# Reading a Greasy Helix: Binder Design Against a Hydrogenase Maturation Protease

Midway along one helix of a bacterial hydrogenase maturation protease, a threonine sits between two alanines, a small polar spot on a mostly nonpolar surface. What should a binder place against it, and against its neighbours? Structures and rankings alike are computed here; no assay has tested any of them.

Target: MQPTTTIIGMGNPILSDDAVGVLLAQDVEKALCGRPDVRVVTECSVGGLNLLEYLEGFEQAVVLDAIRTRGGVPGRCYRFTAVDLKPTAHLCNVHDANFATALALGRLLGYPLPADRDIHVFAVEIVDDTTFGTSLTPQVARHYAACRRRVLRGLRTLLGAAPVPIASGHGAG

Starting design: MGEEFTKIIKELEDKIIKLMEEADSPPSDDEFKQIVELFMELIEVFEEGKDSMNEEEKEAMKEILMRLFKKFEEFIEEISQ

Modelled complex:
């Protein structure tokens, strides 16, 4: 059976809070162990067009990432889809603009990408992504368990029950 | 008709490259916004014009878009350091 959903942990695990997506993906991988319908990538440090290669051929994608917003509360977990990544003057950061632009280009070029509504993002508000270290800042760390619960709850809704393979010849590629 | 879209696309490409080369380090929010808006305009112009292009024209324009996006990714990496 080929997985239909990909889950990608974005970030650099040695840059303090930039590890949060990687850590969430590791917890997701453990929680979803044995599901044939899901592929988990626990560490992805590429973006833009290179990130699209990770999305190709999947029906659904979930991106677990760090974010910094003006006035954002450290540890807050946002949930949105690529529909909300408008390539307009309202983009707040470089990485969202790069991802939105890459998606537009990929669709134009005929890349087999999931629909915008099927590209889900869970983003955790962070404090520090420049200091070398494998630990989250205290501000992010104290909210991590809540972030993990929100992500896992969202994934259970998106994925539903694990496939039961008794008469599942449809899954043969 | 395909010639008209091809000319517009090349003009937008030149503008985007020039803006990226002339941008402050780091660019202001307005500079960055302008570069992204022009890139999205270029993609929209190609989308509008693709049915007026033959396959050779489409392939040439796709190569331009891919090359330009790689330059944009390099620009993004430089300002994210």
């Amino acid at each position: 059976m080929q997985p239909t959903t990909t889950i990608i942990g974005m970030g650099n695990p040695i840059l303090s809070d930039d590890a949060v997506g990687v850590l969430l993906a590791q917890d997701v991988e453990k929680a979803l162990c044995g599901r044939p319908d899901v592929r988990v990538v626990t560490e992805c440090s590429v973006g833009g067009l290179n990130l699209l290669e990770y999305l190709e051929g999947f029906e659904q994608a979930v991106v677990l990432d760090a974010i910094r917003t003006r006035g954002g509360v450290p540890g807050r977990c946002y949930r949105f889809t690529a529909v909300d990544l408008k390539p307009t003057a309202h983009l707040c950061n470089v990485h969202d603009a790069n991802f939105a632009t890459a998606l537009a280009l990929g669709r134009l070029l005929g890349y087999p990408l999931p629909a915008d509504r099927d590209i889900h993002v869970f983003a955790v508000e962070i404090v520090d992504d420049t200091t070398f270290g494998t630990s989250l800042t205290p501000q992010v760390a104290r909210h991590y368990a809540a972030c993990r619960r929100r992500v896992l709850r969202g994934l259970r809704t998106l994925l539903g029950a694990a496939p039961v393979p008794i008469a599942s010849g449809h899954g043969a590629g | 008709m395909g010639e008209e879209f091809t000319k517009i696309i090349k003009e937008l490409e030149d503008k985007i490259i020039k803006l990226m080369e002339e941008a402050d380090s780091p660019p202001s929010d307005d500079e960055f916004k302008q570069i992204v808006e022009l890139f999205m305009e270029l993609i929209e112009v190609f989308e509008e014009g693709k049915d007026s292009m033959n396959e050779e024209e489409k392939e040439a324009m796709k190569e331009i878009l891919m090359r330009l996006f790689k330059k944009f990714e390099e620009f993004i990496e430089e300002i994210s350091q």

That threonine is Thr101. Its helix also presents Val94, Ala97, Asn98, Ala104, Leu105 and Leu108, while Leu49 and Pro87 lie close by. The binder is a small protein of 81 residues whose helices 2 and 3 face this surface. Each variant below is compared with the incumbent, the best design so far. A variant that ranks better becomes the incumbent; otherwise its mutations are dropped.

## The Leu108 end and the Leu49 edge

What does Phe46→Arg do, in helix 2 of the binder?

Prediction: the variant ranks lower, and the incumbent stays. Phe46 rests against the target's Leu108. With Arg46 the modelled pose is too uncertain to read contacts from. A likely reason is that a charged side chain suits a leucine poorly.

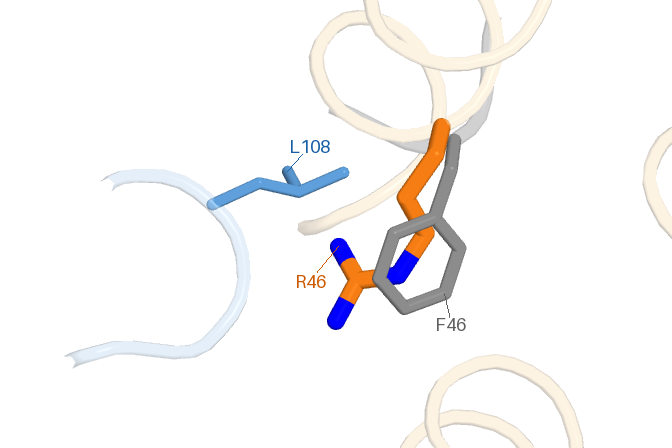
Phe46→Arg beside the target's Leu108, with the old side chain gray, the new one orange and the target blue. Throughout, dashed lines are the polar contacts of just the one model drawn; the text goes by what most predictions agree on, which may be fewer bonds.

What if two helix 3 residues shrink together, Met66→Val and Phe69→Leu?

Prediction: the pair is damaging, so neither mutation is kept. In the incumbent, Met66 touches Leu49 and Leu109, and Phe69 covers Gly48, Leu49, Thr101, Ala102 and Leu105. The new pose is not dependable. Lost bulk may be to blame, but the pair cannot show which residue matters more.

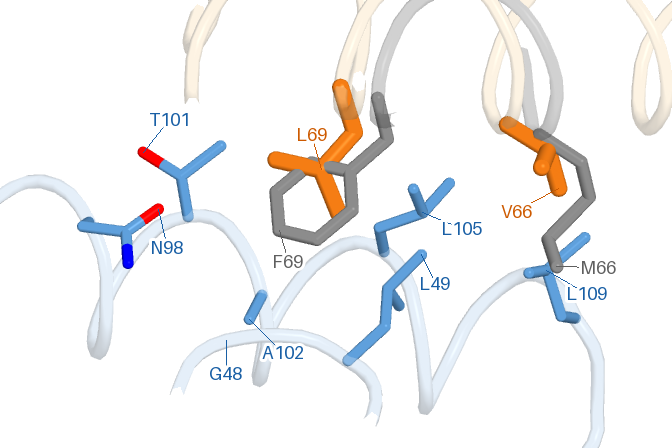
Phe69→Leu and Met66→Val near the target's Gly48, Leu49, Asn98, Thr101, Ala102, Leu105 and Leu109.

And Phe69→Met, on its own?

Prediction: this variant ranks better and becomes the incumbent. Met69 still reaches Leu49, Thr101, Ala102 and Leu105, giving up only Gly48. Methionine is long, flexible and nonpolar, which probably lets it serve this mixed patch without an aromatic ring.

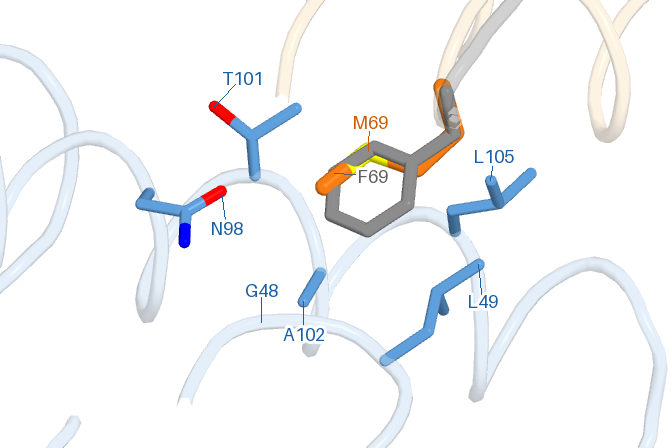
Phe69→Met near the target's Gly48, Leu49, Asn98, Thr101, Ala102 and Leu105.

## Across helices 2 and 3

How does the incumbent respond to Val36→Ile in helix 2 combined with Met66→Asn in helix 3?

Prediction: the variant ranks far lower, and both mutations are dropped. Val36 lies against Pro87 and Leu91, Met66 against Leu49 and Leu109. No trustworthy pose shows what replaces those contacts. Polar asparagine is an awkward partner for two leucines, though the isoleucine's share is unknown.

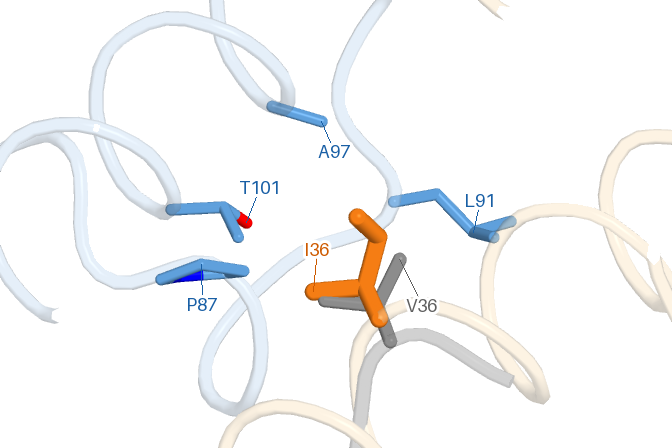
Val36→Ile near the target's Pro87, Leu91, Ala97 and Thr101.

What about Glu47→Tyr in helix 2 with Phe72→Glu in helix 3?

Prediction: strongly damaging; the incumbent holds. Before the change, Glu47 touches Leu108 and Phe72 touches Thr101. Afterwards the model gives no reliable placement for either. Swapping a nonpolar ring for a negative charge at position 72 may hurt, but the two effects cannot be separated.

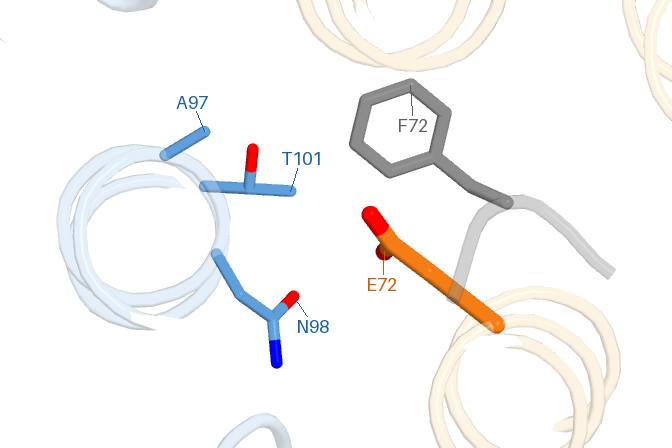
Phe72→Glu near the target's Ala97, Asn98 and Thr101.

Suppose Ile43→Met in helix 2 joins Met66→Leu in helix 3. Better or worse?

Prediction: far better, and both mutations are carried forward. Met43 keeps the contacts of Ile43, to Ala104, Leu105 and Leu108. Leu66 holds Leu109 but lets go of Leu49, while the binder's unchanged Glu73 newly touches Gly48. Both new side chains stay nonpolar, as this surface seems to favor, yet the contacts hardly account for so large a gain, and the credit belongs to the pair.

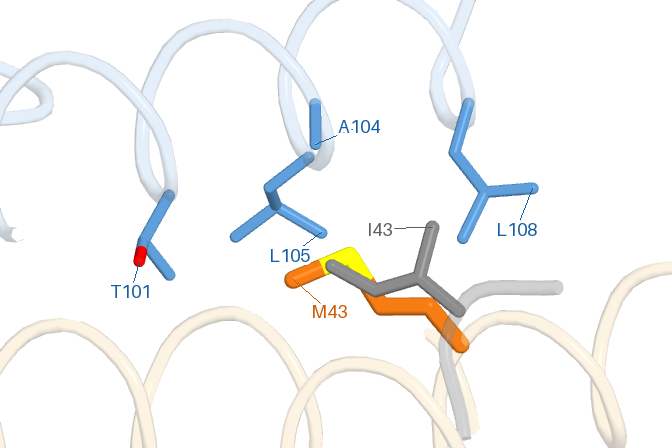
Ile43→Met near the target's Thr101, Ala104, Leu105 and Leu108.

## From Val94 to Thr101

Would Ile76→Met, in helix 3, suit the target?

Prediction: it ranks worse, so Ile76 remains. The isoleucine sits on Val94 and Asn98; the methionine keeps both and adds Ala97. The contact list therefore points the other way from the ranking, and it offers no explanation.

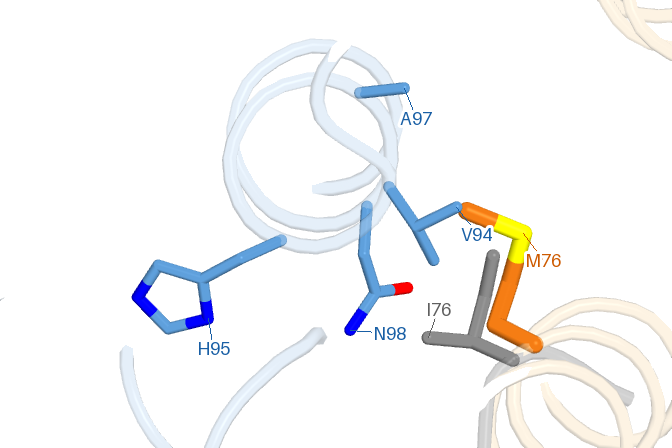
Ile76→Met near the target's Val94, His95, Ala97 and Asn98.

Now two helix 2 mutations at once: Val36→Phe and Phe39→Leu. What follows?

Prediction: the variant falls far below the incumbent, which is unchanged. Phe36 keeps Pro87 and adds Cys92 and Ala97, but Leu39 loses the contact Phe39 makes with Thr101, and the binder's Met40 lets go of Thr101 too. Leucine lacks the broad ring of phenylalanine, a plausible cost, though the pair leaves the blame open.

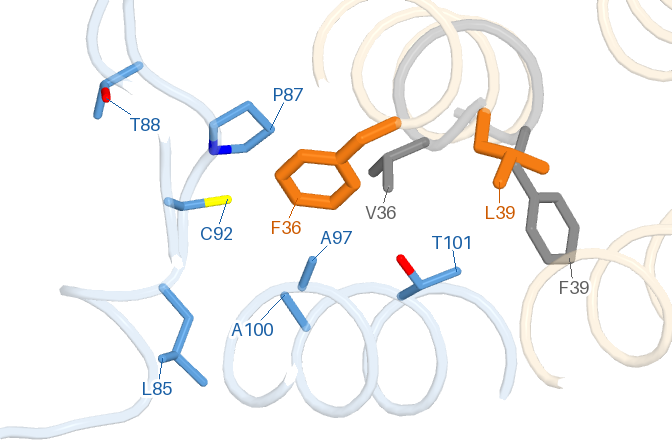
Val36→Phe and Phe39→Leu near the target's Leu85, Pro87, Thr88, Cys92, Ala97, Ala100 and Thr101.

Can a flexible side chain replace a ring in helix 3, as Phe72→Met?

Prediction: damaging, and Phe72 stays. The phenylalanine rests on Asn98 and Thr101; Met72 finds no lasting contact with the target. Met40 of the binder also loses Thr101 and Ala104. The aromatic face seems to matter here.

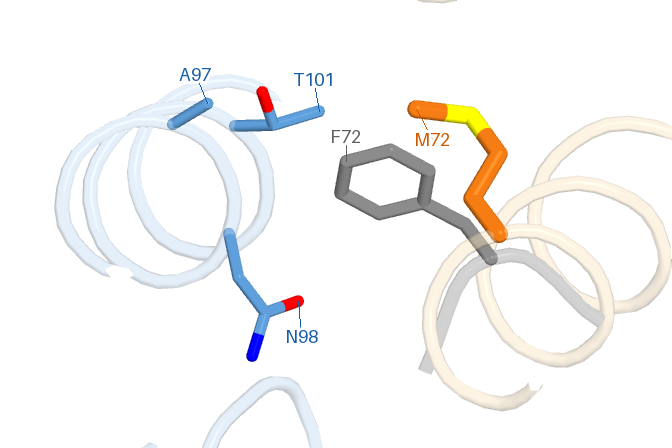
Phe72→Met near the target's Ala97, Asn98 and Thr101.

## Around Ala104 and Thr101

How much does the side chain at position 43 matter, tested by Met43→Ala?

Prediction: the variant ranks far lower, so Met43 is retained. Methionine covers Ala104, Leu105 and Leu108, whereas the alanine variant has no pose firm enough to interpret. Alanine is probably just too small to cover that nonpolar patch.

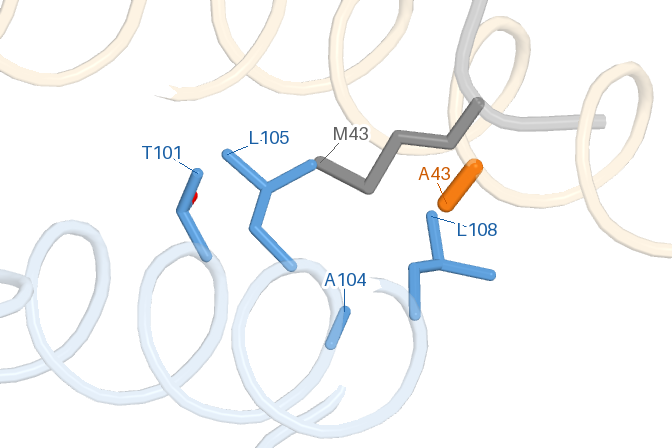
Met43→Ala near the target's Thr101, Ala104, Leu105 and Leu108.

What if Phe5→Leu, in helix 1, accompanies Met40→His in helix 2?

Prediction: advantageous; the variant becomes the incumbent with both mutations. Position 5 has no steady contact with the target before or after. Met40 touches Pro87, Thr101 and Ala104; His40 keeps the first two, loses Ala104 and gains a hydrogen bond to Thr101. Matching a polar threonine with a polar side chain may help, but Phe5→Leu could also contribute, perhaps within the binder itself.

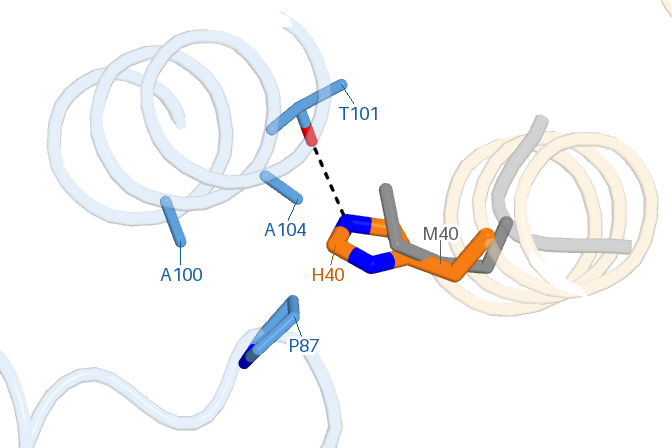
Met40→His near the target's Pro87, Ala100, Thr101 and Ala104.

Does Phe72→Leu work in helix 3?

Prediction: it ranks far worse, and the incumbent keeps Phe72. Leu72 still meets Thr101 but no longer Asn98. As with methionine at this position, the likely loss is the wide aromatic surface.

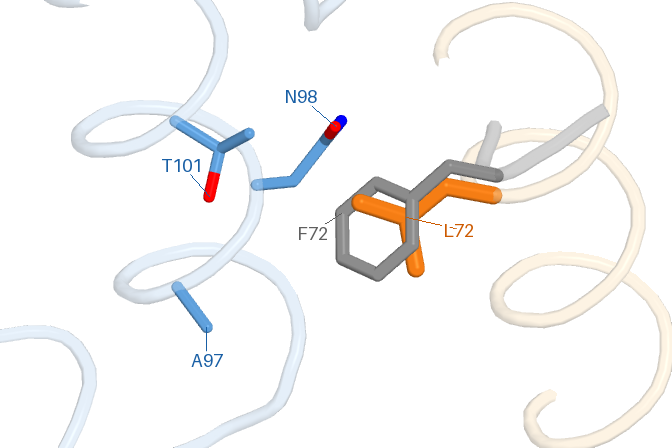
Phe72→Leu near the target's Ala97, Asn98 and Thr101.

## The Pro87 corner

What happens when Val36→Phe, in helix 2, is paired with Glu74→Ala in helix 3?

Prediction: the variant ranks lower and is set aside. Val36 touches only Pro87 in the incumbent, while Phe36 reaches Pro87, Leu91, Ala97 and Ala100. Residue 74 has no steady target contact in either form. The added contacts do not explain the drop; the ring's bulk may carry a cost they fail to show.

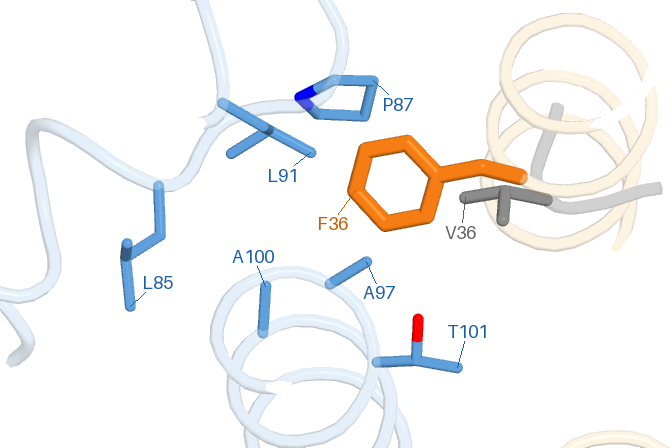
Val36→Phe near the target's Leu85, Pro87, Leu91, Ala97, Ala100 and Thr101.

And Val36→Phe together with Ile76→Met in helix 3?

Prediction: far worse than the incumbent, so both are dropped. Phe36 adds Cys92 and Ala97 to Pro87, and Met76 keeps Ile76's contacts with Val94 and Asn98. Nothing visible is lost, so the contacts leave this result unexplained.

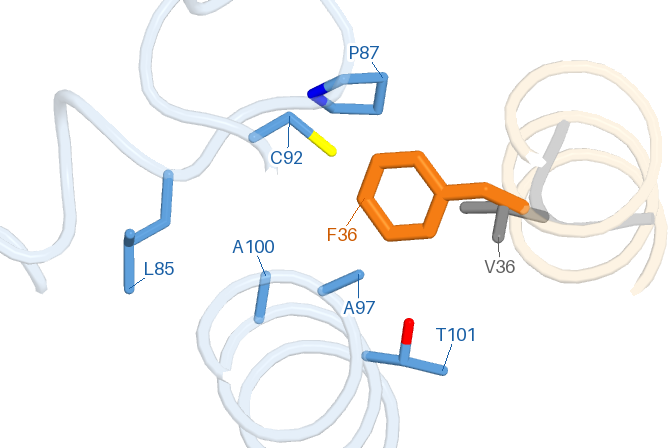
Val36→Phe near the target's Leu85, Pro87, Cys92, Ala97, Ala100 and Thr101.

What about Val36→Phe with Phe46→Tyr, both in helix 2?

Prediction: the pair ranks worse, and the incumbent stands. Phe36 covers Pro87, Ala97 and Ala100, and Tyr46 still lies on Leu108 as Phe46 does. Tyrosine's added hydroxyl has no obvious use beside a leucine, but the pair cannot isolate its effect.

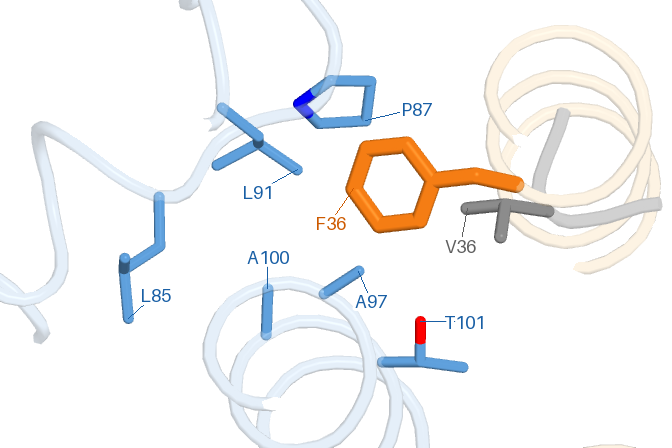
Val36→Phe near the target's Leu85, Pro87, Leu91, Ala97, Ala100 and Thr101.

## Thr101, Val94 and Pro87

Could a polar ring serve at position 39 of helix 2, through Phe39→His?

Prediction: strongly damaging, so Phe39 is kept. Phe39 rests on Thr101. His39 hydrogen-bonds to Thr101 and to the backbone of Ala97, and touches Ala97 as well. Those hydrogen bonds evidently do not make up for the change in the prediction; a smaller, more polar ring may cover this spot less well.

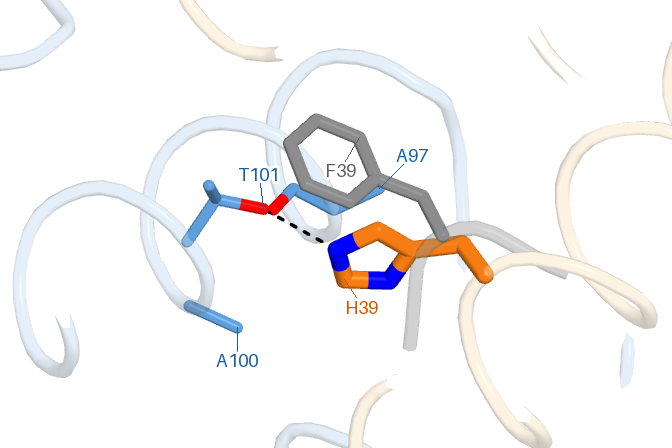
Phe39→His, with the old binder laid onto the new pose, near the target's Ala97, Ala100 and Thr101.

What do Phe32→Tyr in helix 2 and Lys70→Gln in helix 3 do together?

Prediction: the variant ranks lower, and neither mutation survives. Tyr32 keeps Phe32's contacts with Val94 and Ala97 and adds a hydrogen bond to the backbone of Val94. Residue 70 makes no steady target contact in either form. The contacts give no reason for the decline.

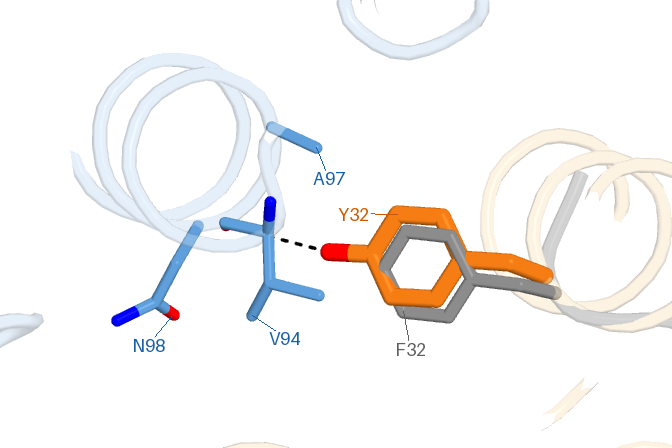
Phe32→Tyr near the target's Val94, Ala97 and Asn98.

Finally, how does Lys10→Gln in helix 1 fare with Val36→Phe in helix 2?

Prediction: worse than the incumbent, which is unchanged. Residue 10 stays clear of the target both ways, while Phe36 adds Ala97 to Pro87. Again, the larger side chain gains a contact without gaining rank.

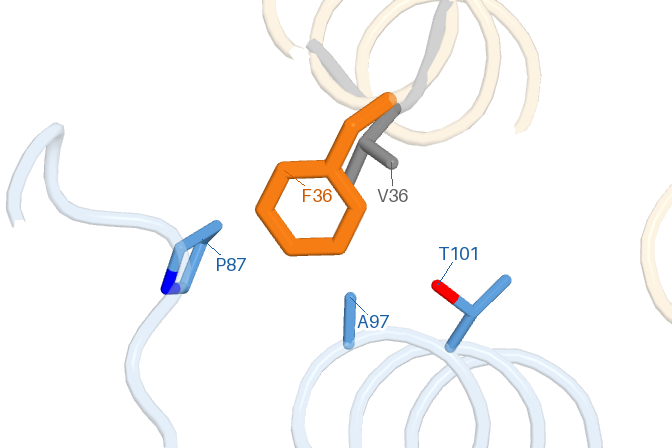
Val36→Phe near the target's Pro87, Ala97 and Thr101.

## The final design

The overall best carries Phe5→Leu, Met40→His, Ile43→Met, Met66→Leu and Phe69→Met. It ranks far better than the starting design, and its modelled interface is confident.

Final design: MGEELTKIIKELEDKIIKLMEEADSPPSDDEFKQIVELFHELMEVFEEGKDSMNEEEKEAMKEILLRLMKKFEEFIEEISQ

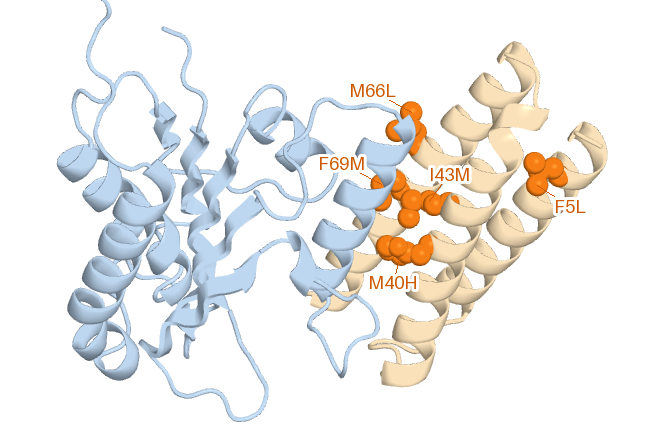
The whole final complex, target pale blue and binder pale orange, with side chains that differ from the start as orange spheres.

## What this target wants from a binder

The predictions favor two helices that lay mostly nonpolar side chains along the target's Val94 to Leu109 stretch. Aromatic rings belong at Phe39 and Phe72, near Thr101: every replacement tried there ranks lower, including single changes to histidine at 39 and to methionine or leucine at 72. Phe46, on Leu108, should not become arginine. Phe32 and Phe46 also look better than tyrosine, though only paired variants say so.

Methionine is favored at 69, where it beats phenylalanine directly. At 43 it clearly beats alanine, but its advantage over isoleucine is tied to Met66→Leu. Ile76 is preferred to methionine. Val36, by Pro87, is best left alone, with the caution that its larger replacements are never tested singly.

Polarity has a narrow place. His40 hydrogen-bonds to Thr101 in a better variant, shared with Phe5→Leu, and the unchanged Glu73 hydrogen-bonds to the backbone of Leu49. Avoid charge against the leucines, avoid trimming the side chains that cover them, and don't assume that an extra contact or hydrogen bond means stronger predicted binding.